Substitutions in a minibinder against a lactoylglutathione lyase family enzyme

A loop leucine, met by side chains and a backbone hydrogen bond from the binder, marked the modelled site on the target, a catechol 2,3-dioxygenase-like lactoylglutathione lyase family enzyme from Pseudomonadota. All structures and binding outcomes described here were computed, and none was measured.

Target sequence: MISLSKTITLGISLMLWLVTSATATGESSMRPDPLAQIRAEHVMISTGDYEGTLAWYEEILGFRVIHEWTVPDFADTRLAYMALNGFVIEVVGTPKAFQERQTPPDLGTALSDRGFGHLAFLAADVDAVATELERRGVVLLVPPTSFPASGRRLIFIRDNNGNMIEFLTPLSAYDTVDRHVKSTP

Starting 64-residue binder: GFTEKELQLKGDMASFQSMPIAAMEDEKVRKVMEKYHERLLKAKNLKEAVKVNREFFAYFESKQ

The two are predicted to dock like this:
Amino acid sequence: MISLSKTITLGISLMLWLVTSATATGESSMRPDPLAQIRAEHVMISTGDYEGTLAWYEEILGFRVIHEWTVPDFADTRLAYMALNGFVIEVVGTPKAFQERQTPPDLGTALSDRGFGHLAFLAADVDAVATELERRGVVLLVPPTSFPASGRRLIFIRDNNGNMIEFLTPLSAYDTVDRHVKSTP
Amino acid sequence: GFTEKELQLKGDMASFQSMPIAAMEDEKVRKVMEKYHERLLKAKNLKEAVKVNREFFAYFESKQ
Repeated sequence: MISLSKTITLGISLMLWLVTSATATGESSMRPDPLAQIRAEHVMISTGDYEGTLAWYEEILGFRVIHEWTVPDFADTRLAYMALNGFVIEVVGTPKAFQERQTPPDLGTALSDRGFGHLAFLAADVDAVATELERRGVVLLVPPTSFPASGRRLIFIRDNNGNMIEFLTPLSAYDTVDRHVKSTP
Repeated sequence: GFTEKELQLKGDMASFQSMPIAAMEDEKVRKVMEKYHERLLKAKNLKEAVKVNREFFAYFESKQ
């Protein structure tokens, strides 16, 4: 009953392996590295102000809510995925949200503080982004400034929860030569 | 004046100024950057702090 069906399936699989052996066909040598296919998908923000956080990311950065849910045993917790251009943030709202660390007193201390540091977005024109963020009422911690050592022109802001956000444009984007030509190797 | 949030934003601006100052090898340029930094710390309100911070980074960029 099941042995004939299993034998046929197993035989076909074995035949494919024999015909396409790793050293002869490249199927084994072409087996994709599962880590090579991963992509950045989201970061999570914990907040005591769920509605305010959704509004901030919608109104300031243009994210849109794509999914909201709750967990049955944690009815005081509300969750959302918000998306912009294929990137997602997860907003986890609970009235019990807390921060264990004080704001570092200087940059040297901040650079020593373990954890994910900040979120960064690639911008086609970070100066235009900065102008629009200021029009939307956002304070720039770093106004548009070029840092040749990193090859970037960048800004920094904080979100409504105090999370640090960077926007950047590669300095190569300011090359005056038409990059239709430079899209080739 | 400053609200508590606005004081934190000023502190953040000052923190971001510290690394360019520490890395500036030209003493004359660094002294000018330090004067901007002092003005930021003495700013009376957020609008003044934002203005001084913008001037600091514009000056720094012009000297790179």

Binder helices 1 and 3 converged on this leucine, target L141. Each design was made from the current lead, initially the starting binder, and compared with it. All substitutions were in the binder.

The first design changed D to N at position 12 and F to S at positions 57 and 60. D12 had touched target L141 and formed a salt bridge with R158, while F57 had covered target V142, P143 and T145, and F60 target T145 and F147. With these substitutions, the binder was predicted to fall far short of the current lead. No reliable pose emerged. Losing the charge pair, the aromatic packing or both could have been responsible.

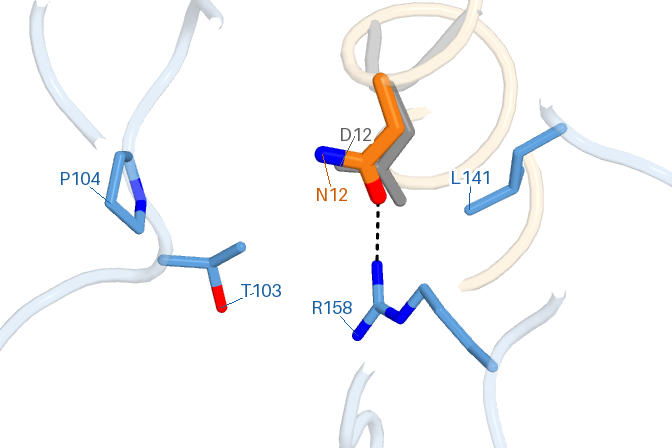
D to N at position 12 near target L141 and R158, with the old side chain gray, the new one orange and target residues blue. The close-ups each come from a single predicted structure, whose polar contacts are dashed; the discussion ignores those that don't recur across predictions.

The second design changed L to Y at position 9 in helix 1, where leucine had rested on target V139. This was expected to make binding tighter, and the design became the current lead. Tyrosine reached both V139 and L141, suggesting that its ring covered more of this hydrophobic loop.

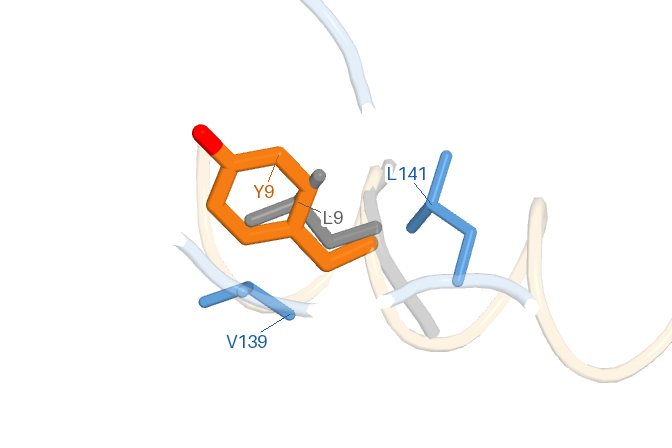
L to Y at position 9, beside target V139 and L141.

The third design changed N to L at position 53 in helix 3, where asparagine had hydrogen-bonded to the target L141 backbone. Predicted binding dropped sharply, and the binder could not be placed with confidence. A leucine side chain cannot make that bond, which probably helped to position the helix.

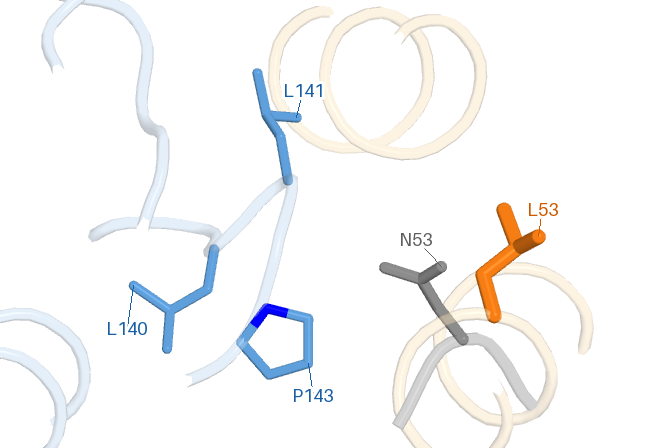
N to L at position 53, overlaid on the earlier pose near target L140, L141 and P143.

The fourth design changed F to S at position 16 in helix 1, whose ring had sat among target L141, V142, F156 and M164. This variant was modelled to bind far worse and had no dependable pose. A small polar serine presumably left the hydrophobic pocket unfilled.

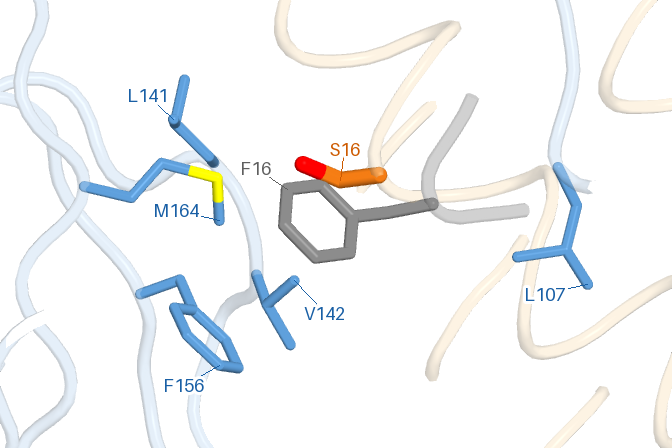
F to S at position 16, among target L141, V142, F156 and M164.

The fifth design changed R to L at position 54 in helix 3. Arginine had formed a salt bridge with target E134 and leaned on P143. The computed interface was plausibly less stable. Leucine retained only the P143 contact, which pointed to a contribution from the polar interaction with E134.

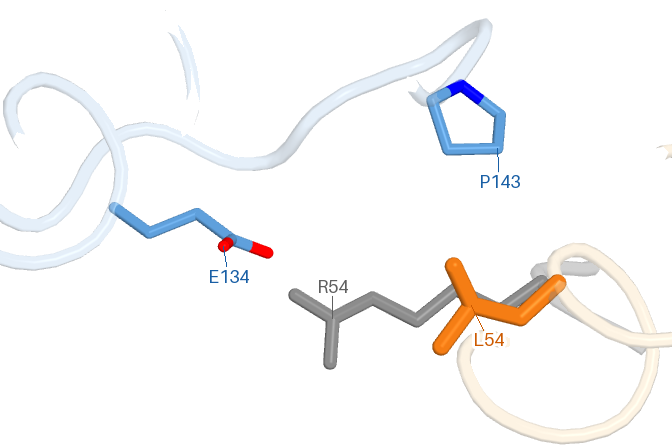
R to L at position 54, beside target E134 and P143.

The sixth design changed S to N at position 18, F to L at position 57 and F to Y at position 60. S18 had grazed target D106 and L107, and the phenylalanines had lain along target V142, P143, T145 and F147. The predicted grip loosened greatly, leaving no credible pose. Reduced bulk at 57 or an added hydroxyl at 60 might have disturbed packing, but no substitution was isolated.

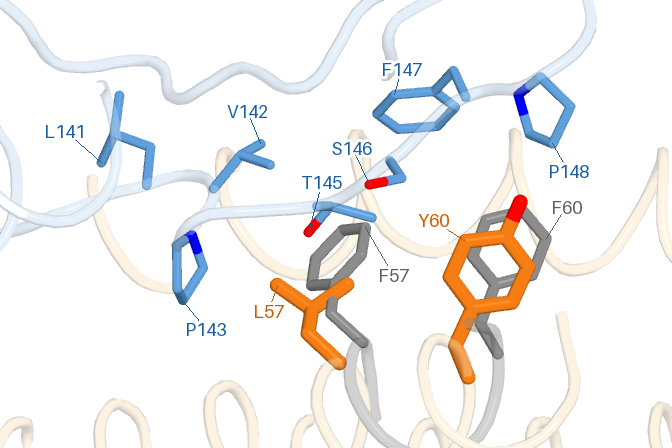
F to L at position 57 and F to Y at position 60, along target V142, P143, T145 and F147.

The seventh design changed Y to L at position 9, P to L at position 20 and E to D at position 61. Y9 had touched target V139 and L141, and P20 had lacked a steady partner. E61 had touched target T145, hydrogen-bonded to the S146 backbone and side chain, and paired with R153. The binder was predicted to outbind the current lead, and all three substitutions were carried forward.

The restored L9 touched both V139 and L141, and L20 brushed target F147. D61 kept the glutamate's contacts except the S146 side-chain bond, while binder R54 lost its contact with P143. Removing proline may have steadied helix 1, although the gain could not be assigned to one change.

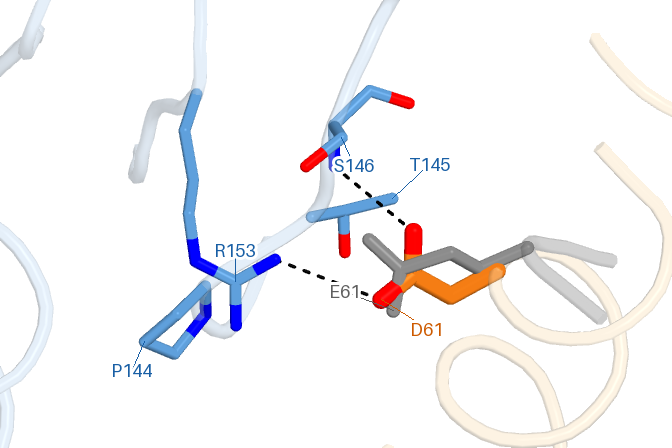
E to D at position 61, near target T145, S146 and R153.

The eighth design changed E to K at position 4, a helix 1 residue with no persistent target contact. This was expected to make binding much weaker, and no reliable pose was found. The contacts did not explain why this charge reversal mattered.

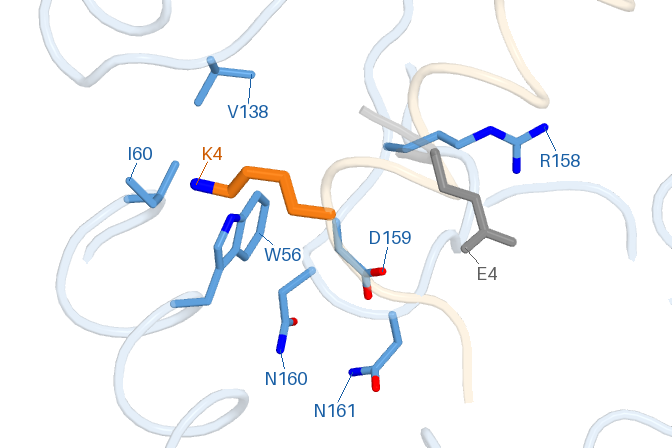
E to K at position 4, overlaid on the earlier pose with target R158, D159 and N160.

The ninth design changed F to H at position 16, R to N at position 54 and F to Y at position 57. F16 had occupied its pocket and reached target L107, R54 had paired with target E134, and F57 had covered target V142, P143 and T145. Computed binding dropped steeply. H16 touched only L107 and V142, N54 merely skimmed E134 and P143, and Y57 kept its predecessor's partners. A poorly filled pocket and the lost salt bridge were plausible causes, though the new hydroxyl could also have contributed.

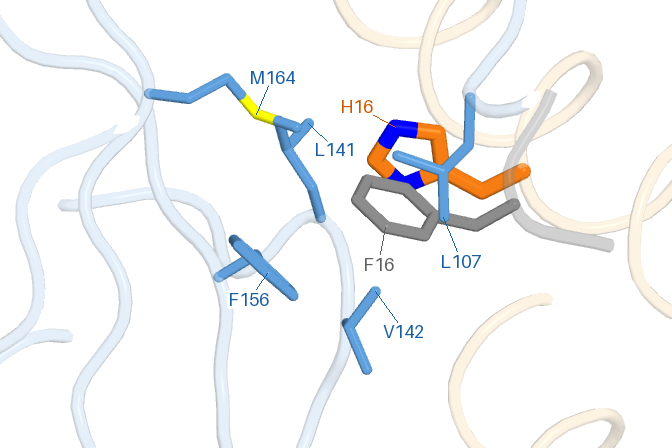
F to H at position 16, among target L107, L141, V142, F156 and M164.

The tenth design changed G to M at position 1, R to K at position 30 in helix 2 and R to Y at position 54. Only R54 had held a steady contact, its salt bridge to target E134. The variant was modelled to bind about as well as the current lead and was not adopted. M1 and K30 made no lasting contacts, while Y54 hydrogen-bonded to E134 and lay against it and P143, possibly compensating for the salt bridge.

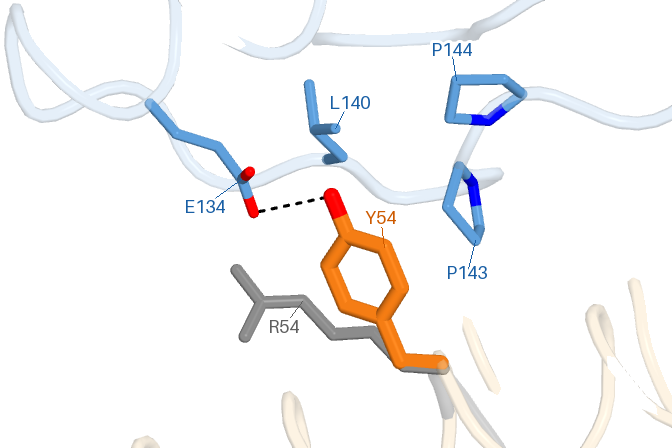
R to Y at position 54, beside target E134 and P143.

The eleventh design changed F to L at position 16, where the ring had contacted target L107, L141, V142, F156 and M164. The predicted interface was plausibly far less stable, with no trustworthy pose. Hydrophobicity alone seemed insufficient: together with serine and histidine, leucine suggested that the pocket favored a large, flat, nonpolar ring.

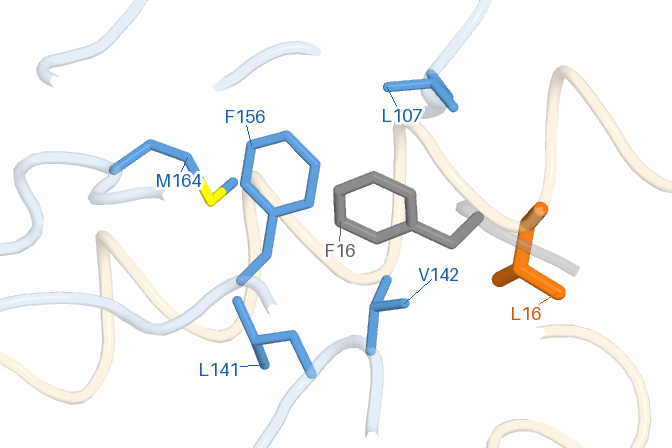
F to L at position 16, overlaid on the earlier pose among target L107, L141, V142, F156 and M164.

The twelfth design changed S to N at position 15, A to S at position 22 and Y to F at position 59. S15 had rested on target D106, while A22 in helix 1 and Y59 in helix 3 had lacked steady partners. The modelled grip tightened, and this design became the current lead.

N15 kept the D106 contact and hydrogen-bonded to the target P104 backbone, S22 grazed target L107, and F59 stayed unengaged. Elsewhere, binder K5 gained a salt bridge to target E100, and binder Q8 gained a hydrogen bond to target Q102 and a backbone hydrogen bond with T103. The longer amide at 15 may have drawn helix 1 and this loop together, but it was not tested alone.

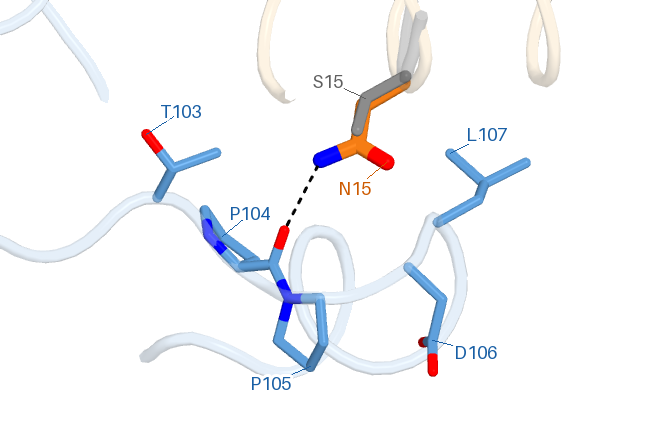
S to N at position 15, beside target T103 through L107.

The thirteenth design changed Q to R at position 64, the C-terminal residue, which had rested on target P148. The binder was predicted to underperform the current lead. Arginine kept that contact, touched target S146 and bonded to its backbone, but the recently gained bonds of binder K5 and Q8 disappeared. The local gain may have shifted the binder at the expense of helix 1.

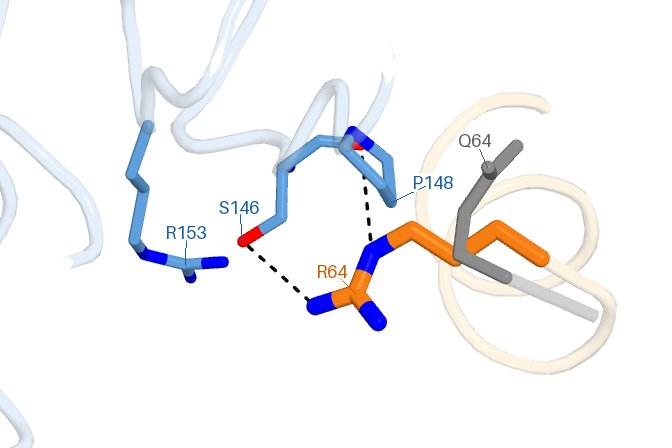
Q to R at position 64, near target S146, P148 and R153.

The fourteenth design changed D to L at position 12, L to Y at position 20 and F to Y at position 60. D12 had bonded to target T103, touched L141 and paired with R158. L20 and F60 had both met target F147, with F60 also on T145. These substitutions were expected to weaken binding greatly, and the pose became uncertain. Leucine could not replace aspartate's polar interactions, although either tyrosine might also have been at fault.

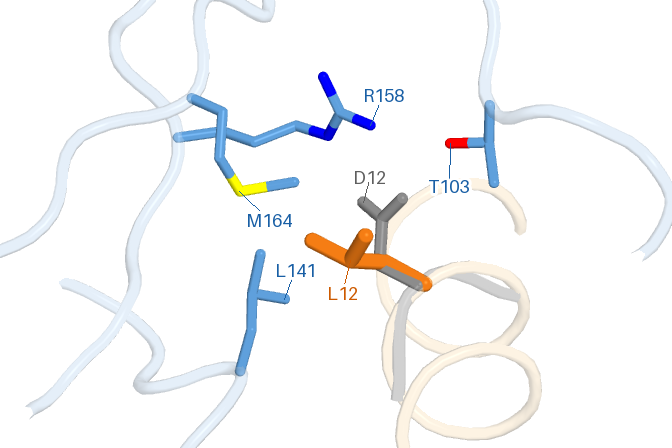
D to L at position 12, overlaid on the earlier pose near target T103, L141 and R158.

The fifteenth design changed L to M at position 20, L to Q at position 46 and F to Y at position 57. L20 had touched target F147, L46 had grazed target V139, and F57 had covered target V142, P143 and T145. Predicted binding fell markedly. The new residues kept the same partners, but binder K5 and Q8 again lost their bonds. Local contacts offered no explanation, although tyrosine at 57 had now appeared in two unfavorable combinations.

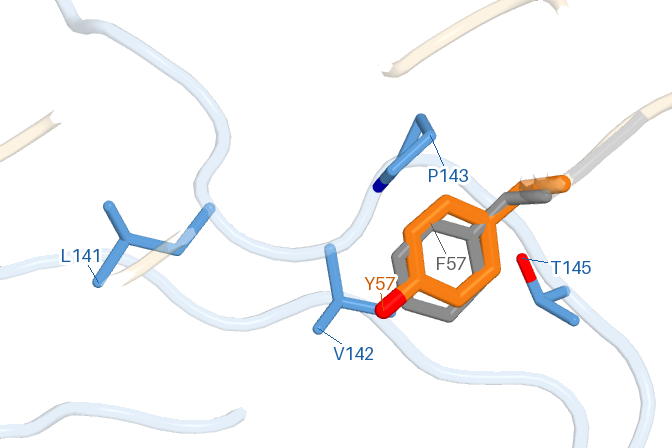
F to Y at position 57, against target V142, P143 and T145.

The twelfth design was the best overall, with a confidently modelled interface and far better predicted binding than the start. It differed by S to N at position 15, P to L at 20, A to S at 22, Y to F at 59 and E to D at 61.

Final binder: GFTEKELQLKGDMANFQSMLISAMEDEKVRKVMEKYHERLLKAKNLKEAVKVNREFFAFFDSKQ

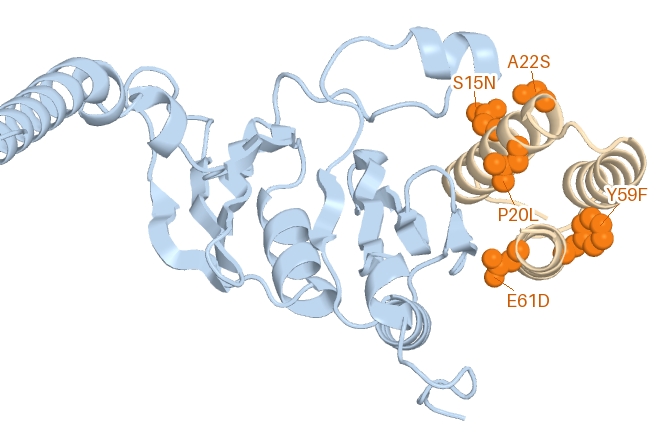
The final complex, with the target pale blue, the binder pale orange and side chains differing from the start as orange spheres.

The predictions most clearly favored phenylalanine at binder position 16 for the pocket of target L141, V142, F156 and M164, and asparagine at 53 for the L141 backbone. Position 54 suited a long polar partner for target E134, either arginine or, apparently, tyrosine. Evidence from combined substitutions supported aspartate at 12 facing target R158 and phenylalanines at 57 and 60 along V142 to F147. The best design also placed nonpolar side chains at 9, 13, 19 and 20, an acid at 61 against target R153, and polar residues at 5, 8 and 15 along the target loop from E100 to D106.

The predictions disfavored smaller or more polar residues at binder position 16, leucine at 53 or 54, lysine at 4 and arginine at 64. Less certainly, they argued against removing the charge at 12 or replacing either phenylalanine at 57 or 60, even with tyrosine.